Nanobody variants against a FeoA-like domain protein

The target is a bacterial protein containing a ferrous iron transporter FeoA-like domain. The binding site is made mostly of loops and short stretches of strand, and it includes segments near both ends of the chain.

Target sequence: MVLLMVERECDNQSISLASLPVGARARIKRVEGGRQLLRRLISLGLPLGAEISVLQQRGRGVVVANGGIRVALGSGIADKLMMAPLDAD

Starting nanobody (VHH) sequence: QVQLQESGGGLVQAGGSLRLSCAASERISSIYAIGWYRQAPGKEREFVATIFSSGTTDYADSVKGRFTISRDNAKNTVYLQMNSLKPEDTAVYYCAAVLGLGGRFGKYWGQGTQVTVSS

In silico complex, binder last:
Amino acid sequence: MVLLMVERECDNQSISLASLPVGARARIKRVEGGRQLLRRLISLGLPLGAEISVLQQRGRGVVVANGGIRVALGSGIADKLMMAPLDAD
Amino acid sequence: QVQLQESGGGLVQAGGSLRLSCAASERISSIYAIGWYRQAPGKEREFVATIFSSGTTDYADSVKGRFTISRDNAKNTVYLQMNSLKPEDTAVYYCAAVLGLGGRFGKYWGQGTQVTVSS
């Protein structure tokens, strides 16, 4: 039931890309947007499961790396990428 | 939840040094990352430096070689040593803690401390 608070595994262990500090390494776990956003991210080299590094924070946006490729993401997109930090253990 | 208290700000001449402190209400070794951000009047808040639970650090290019972030786990305190200060470093400096360990999520901010660098 949507009205009952149910602890489910699908919502644990993630934080938005916009909240990560520079230097963080993380995996994209979920995208909170439509199919069009997901397709755009794939074309930028940022599919679900991609491991990225946060290189810079620019205002409310971020610059990330996937391997040698750098991608600048605005705050609207950075707020919608839910990440699992790779060093969280 | 996590409370952060900054201190150590003040007025200093260009070329001088200051050390900022950020005292945390819980064990800093169990927090994913603690870092410093700054905001000058009329500008967006910008990243300065971070220290991760692993001890790894990272810095904004504008402060590399001049600023050093460190921690004292026994005092639950993170420090920012600021050397060779420039008028462009004038800002309110904020400490922030990023949770992401053990199913805890969130980013928590201190109230900030003013750093003013006069020419």
């Amino acid at each position: 039931m949507v009205l009952l608070m149910v602890e489910r595994e699908c919502d644990n262990q993630s934080i938005s890309l916009a909240s990560l500090p520079v230097g963080a390494r993380a995996r994209i776990k979920r995208v909170e947007g439509g199919r069009q956003l997901l397709r755009r991210l794939i074309s930028l080299g940022l599919p679900l499961g991609a491991e990225i590094s946060v290189l810079q924070q620019r205002g409310r946006g971020v610059v990330v790396a996937n391997g040698g490729i750098r991608v600048a993401l605005g705050s609207g997109i950075a707020d919608k990428l839910m990440m699992a930090p790779l060093d969280a253990d | 939840q996590v409370q952060l208290q900054e201190s150590g700000g003040g007025l200093v001449q260009a070329g001088g040094s200051l050390r900022l402190s950020c005292a945390a209400s819980e064990r800093i070794s169990s927090i994913y990352a603690i870092g410093w951000y700054r905001q000058a009047p009329g500008k967006e808040r910008e990243f300065v430096a971070t220290i991760f639970s692993s001890g790894t650090t990272d810095y904004a290019d504008s402060v590399k070689g001049r600023f050093t972030i460190s921690r004292d786990n026994a005092k639950n305190t993170v420090y920012l040593q600021m050397n060779s200060l420039k008028p462009e470093d004038t800002a309110v400096y904020y400490c922030a803690a990023v949770l992401g360990l053990g199913g805890r999520f969130g980013k928590y901010w201190g109230q900030g401390t003013q750093v003013t660098v006069s020419s």

Numbering runs sequentially along each chain and follows no antibody scheme. All structures and binding effects here are computed predictions, not laboratory measurements. Each variant is compared with the template, the best design up to that point.

Q: What does D58L do in CDR2?

A: It ranks worse. The binder's Asp58 lies against target Val22 and Gly23, whereas the leucine variant has no reliable placement. Despite the nearby valine, this spot may suit a small polar side chain that can sit beside the target backbone.

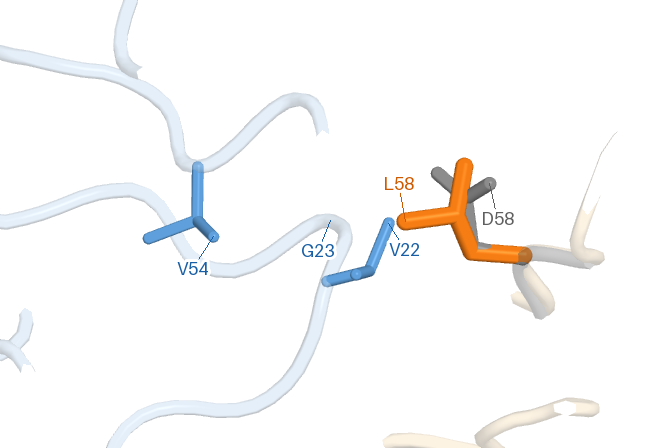
D58L beside target Val22 and Gly23, with the old side chain gray, the new one orange and target residues blue. Each close-up shows one of several predicted models, with close polar atoms joined by dashes; a bond that most other predictions lack is treated as absent in the text.

Q: How do F52H in CDR2 and F105N in CDR3 fare together?

A: Predicted binding is greatly reduced. The binder's Phe52 covers target Pro21, Gly23 and Ala24, while its Phe105 rests on target Asn12, Gln13 and Ser14. With both made more polar, the complex becomes uncertain, and this variant alone cannot show which replacement is responsible.

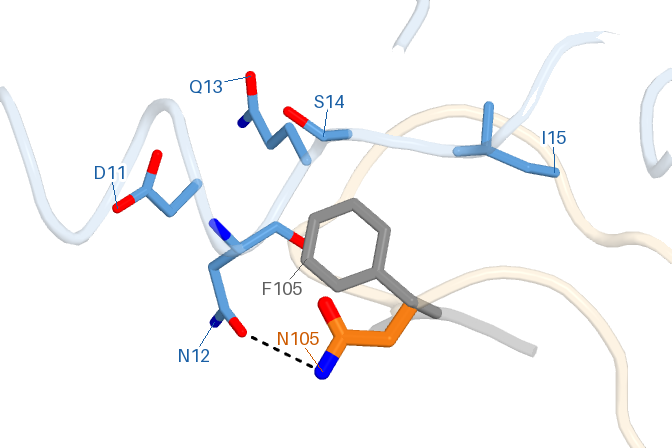
F105N with the target stretch from Asp11 to Ile15.

Q: What follows from L99W in CDR3?

A: The variant ranks far worse. The binder's Leu99 only grazes target Ile15, and no dependable binding mode emerges with tryptophan. The large ring may disturb the shape of CDR3, though so light a contact explains little.

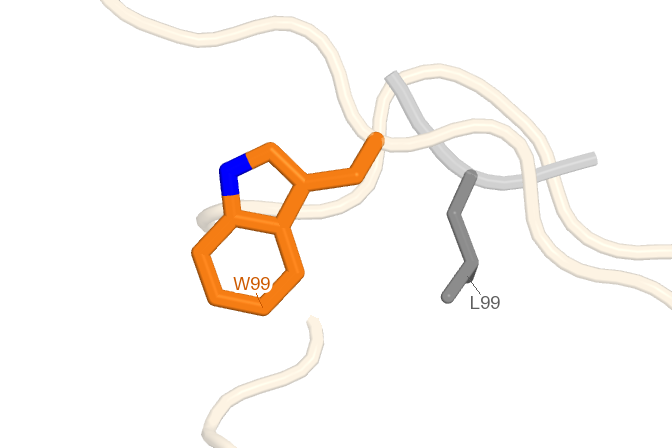
L99W in the binder, with no target residue near enough to be drawn.

Q: How does V98Y, one position earlier, compare?

A: Predicted affinity decreases. The binder's Val98 sits just within reach of target Ile15, Ser19 and Pro21. The tyrosine variant cannot be placed with confidence, which suggests too little room for a ring.

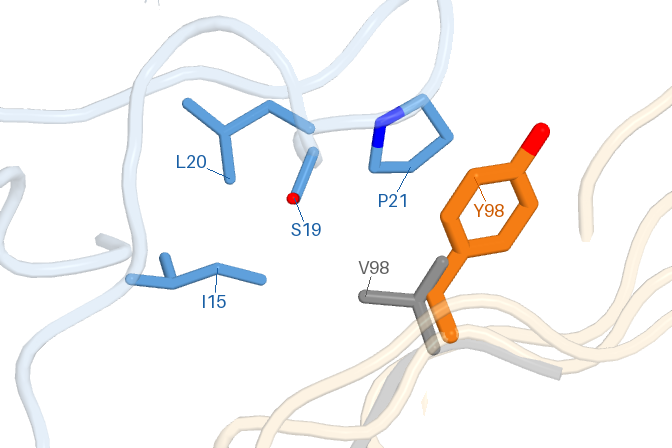
V98Y among target Ile15, Ser19, Leu20 and Pro21.

Q: And V98I at the same position?

A: It ranks far worse. Isoleucine adds only a methylene group near target Ile15, Ser19 and Pro21, yet the modelled fit becomes unreliable. Both replacements point to a preference for the smaller valine, but size does not explain why isoleucine fares worse than tyrosine.

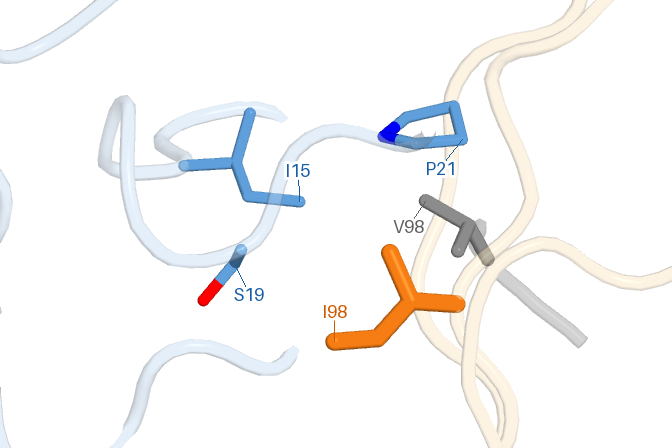
V98I near target Ile15, Ser19 and Pro21.

Q: What is the effect of F105W in CDR3?

A: Predicted binding is improved, and this variant becomes the template. The binder's Trp105 keeps the contacts with target Gln13 and Ser14, and trades packing against Asn12 for Ile15 and Pro85. The larger indole probably helps by bridging segments from opposite ends of the target chain. Elsewhere, binder Arg45 gains a hydrogen bond with target Gly59, backbone to backbone, while binder Tyr32 loses its contact with target Ala24.

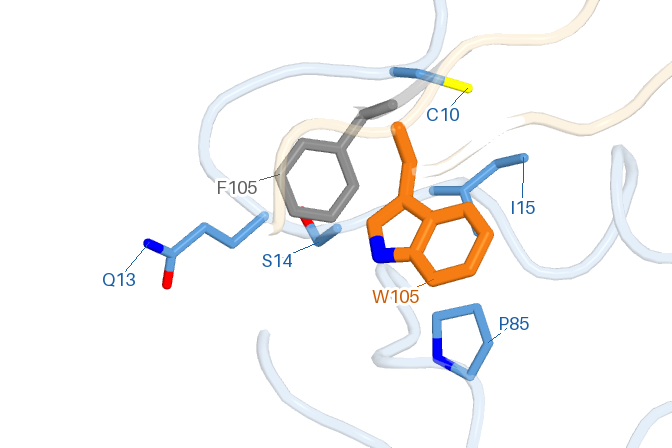
F105W with target Gln13, Ser14, Ile15 and Pro85.

Q: What happens with G106A, next along CDR3?

A: It is computed to be strongly unfavorable. The binder's Gly106 has no lasting contact with the target, yet alanine leaves the complex poorly defined. Glycine may allow a backbone shape or a close fit that the neighboring Trp105 needs.

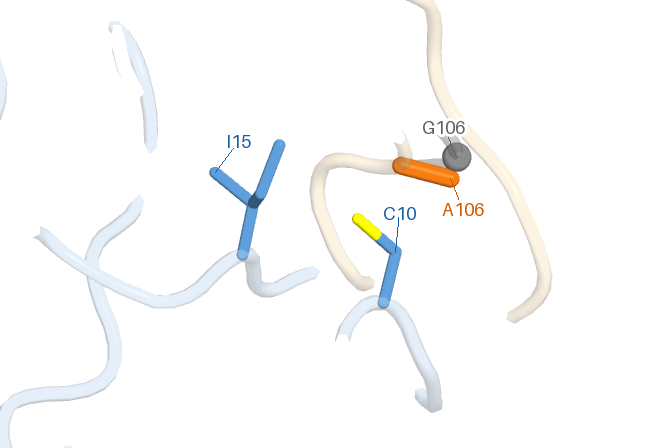
G106A near target Cys10 and Ile15.

Q: How does the CDR3 pair G103R and K107D rank?

A: It ranks far worse. The binder's Gly103 brushes target Asn12 and Gln13, while its Lys107 lies against target Glu7 and Ser19 and hydrogen-bonds to the Ser19 backbone. The variant has no trustworthy placement. Aspartate could be repelled by Glu7 and arginine could crowd the loop, but the two effects are not separated.

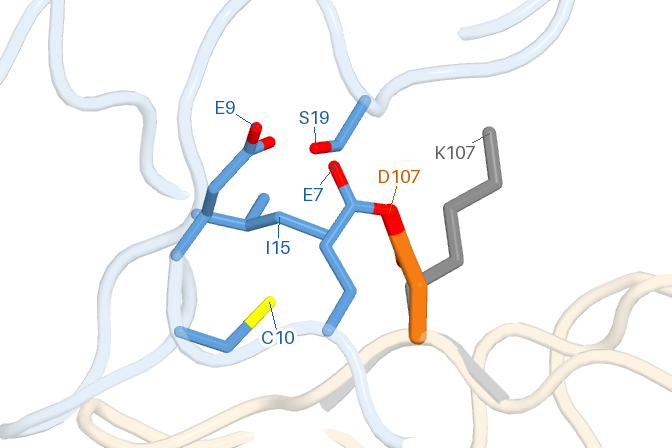
K107D with target Glu7, Glu9 and Ser19.

Q: What does A33N do in CDR1?

A: Predicted affinity decreases sharply. The binder's Ala33 makes light contact with target Pro21, and asparagine yields no convincing complex. A larger, polar side chain probably fits poorly beside the nonpolar proline ring.

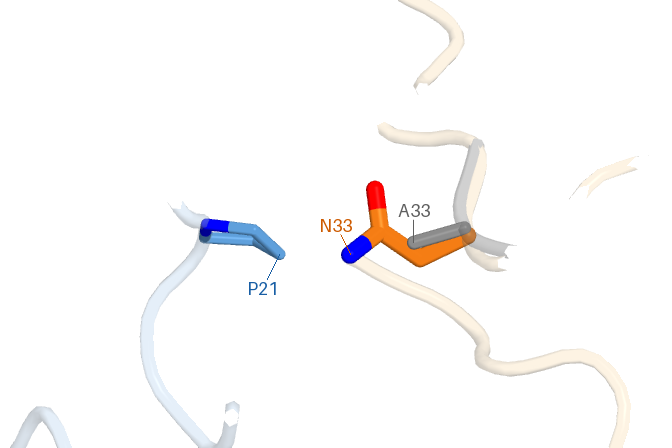
A33N next to target Pro21.

Q: How does Y32A, also in CDR1, fare?

A: It is predicted to impair binding severely. In the template, the binder's Tyr32 leans on target Pro85 and Ala88. With alanine the docking is uncertain, plausibly because a methyl group cannot replace the broad surface of the ring.

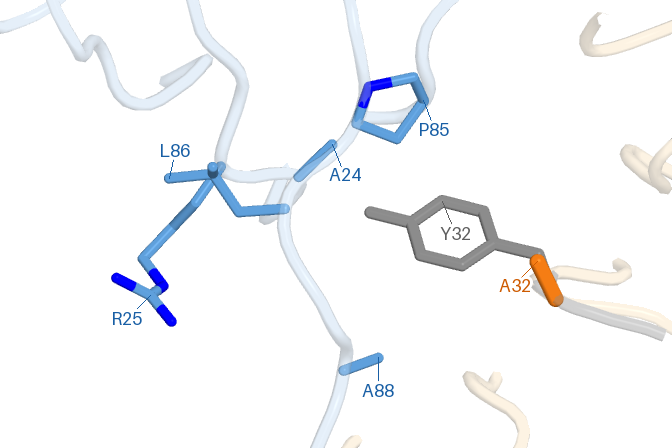
Y32A with target Ala24, Pro85, Leu86 and Ala88.

Q: What about F52H on its own?

A: Predicted binding is essentially unchanged, and the template keeps Phe52. Histidine still meets target Pro21 and Gly23, giving up Ala24 but hydrogen-bonding to the Val22 backbone. Binder Tyr32 and Ala33 gain packing against target Pro21 as binder Thr50 loses it, and Tyr32 adds a hydrogen bond to the backbone of target Leu86. This points to F105N as the likelier cause of the earlier pair's decline, although the template has since changed.

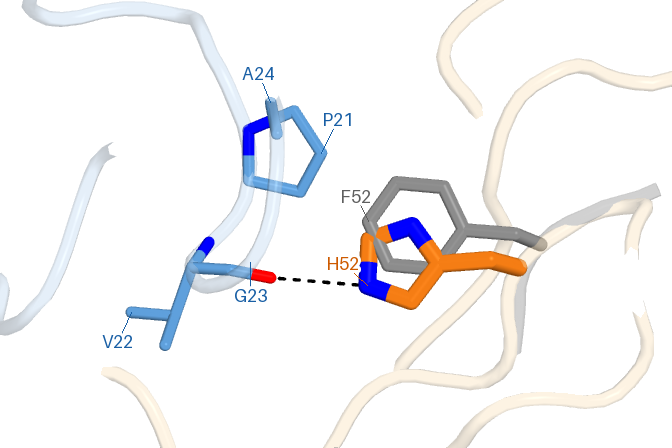
F52H against target Pro21, Val22, Gly23 and Ala24.

Q: What comes of S54W in CDR2?

A: The variant ranks far worse. The binder's Ser54 skims target Asp89, the last residue of the chain, and the tryptophan variant finds no well-defined position. A bulky, largely nonpolar ring may be a poor neighbor for this charged end.

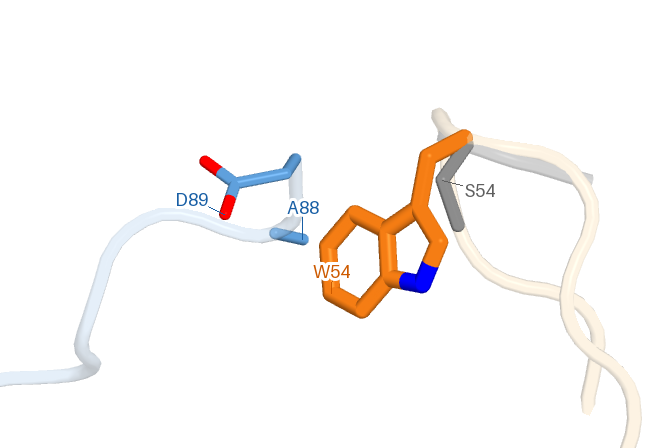
S54W near target Ala88 and Asp89.

Q: How does F52M compare with the template?

A: Predicted binding is greatly reduced. The binder's Phe52 lies across target Pro21, Gly23 and Ala24, while methionine gives no reliable arrangement. Since histidine is tolerated, a flat ring seems to matter more here than hydrophobicity alone.

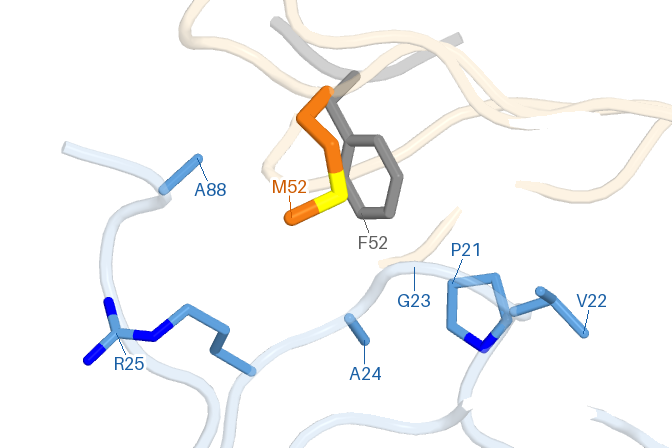
F52M with the target stretch from Pro21 to Arg25.

Q: What does S53K do in CDR2?

A: Predicted affinity increases, and the replacement joins F105W in the template. The binder's Ser53 has no consistent target contact, whereas the longer lysine just reaches target Asp89. Attraction to this acidic chain end is a plausible reason, though the contact is slight.

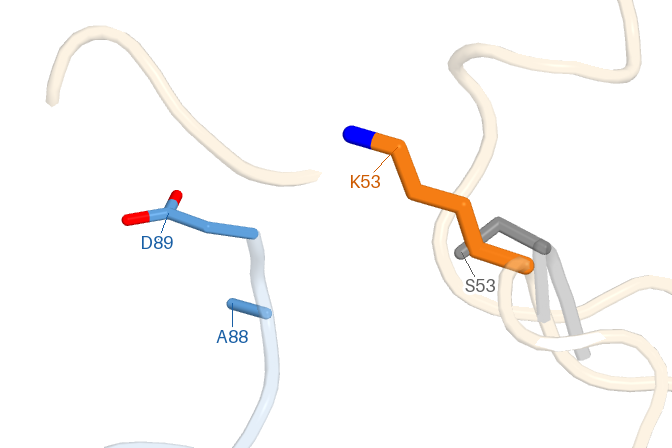
S53K near target Ala88 and Asp89.

Q: What results from combining K53N and W105D?

A: The pair is computed to be highly unfavorable, and its binding mode is unresolved. In the template, binder Lys53 lightly touches target Asp89. Binder Trp105 contacts target Gln13, Ser14, Ile15, Pro85 and Ala88, and its backbone hydrogen-bonds to that of target Asn12. Exchanging this ring for a small acid is probably costly, but losing the lysine may contribute too.

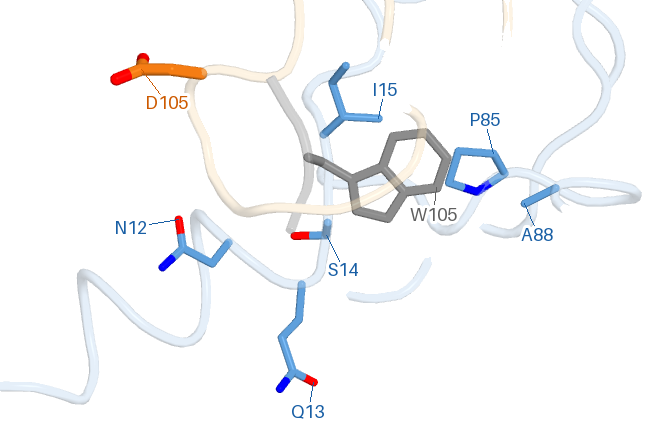
W105D with target Asn12 to Ile15, Pro85 and Ala88.

Q: How do D58S in CDR2 and G100K in CDR3 fare together?

A: The variant ranks better, and both replacements are kept. Where binder Asp58 rests against target Val22, serine hydrogen-bonds to that residue's backbone. Binder Gly100 has no stable contact, while lysine there grazes target Gln13. A backbone hydrogen bond between binder Arg104 and target Asn12 is lost. The new serine bond or the more positive charge may help, but neither replacement can be credited alone.

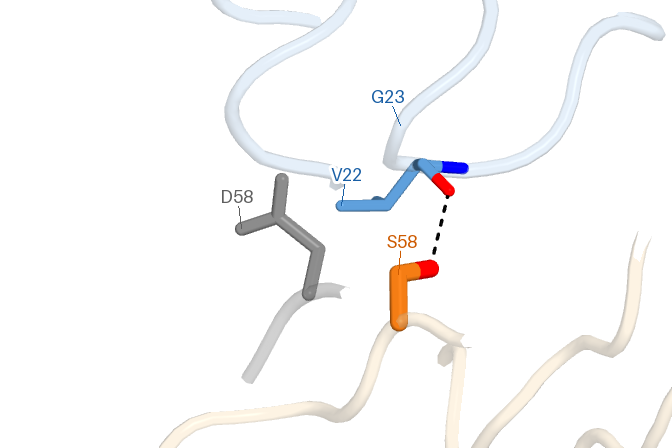
D58S beside target Val22 and Gly23.

The best design overall carries S53K, D58S, G100K and F105W. It ranks far better than the start, and its interface is predicted with confidence.

Final sequence: QVQLQESGGGLVQAGGSLRLSCAASERISSIYAIGWYRQAPGKEREFVATIFKSGTTSYADSVKGRFTISRDNAKNTVYLQMNSLKPEDTAVYYCAAVLKLGGRWGKYWGQGTQVTVSS

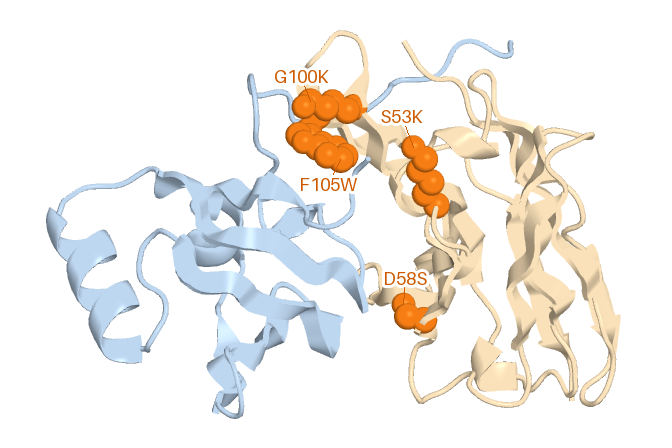
The whole final complex, with the target pale blue, the binder pale orange and side chains that differ from the start as orange spheres.

The predictions favor an interface carried by aromatic rings. Binder position 105 prefers tryptophan, which spans target Gln13 to Ile15, Pro85 and Ala88, and binder Tyr32 shares the last two. Position 52 needs a flat ring over target Pro21 and Gly23, with phenylalanine and histidine ranking alike. Binder Glu44, Phe47, Thr50 and Tyr108 add contacts, though no variant tests them.

Around these rings, the predictions favor polar side chains that reach the target backbone. In the final model, binder Lys53, Ser58 and Lys107 hydrogen-bond to target Asp89, Val22 and Ser19, respectively. The predictions argue against added bulk at binder Ala33, Ser54, Val98, Leu99 and Gly106, even though these touch the target lightly or not at all. They also disfavor leucine at 58, removing the rings at 32 or 52 and, on the evidence of paired replacements only, a small polar residue at 105 or an acid at 107.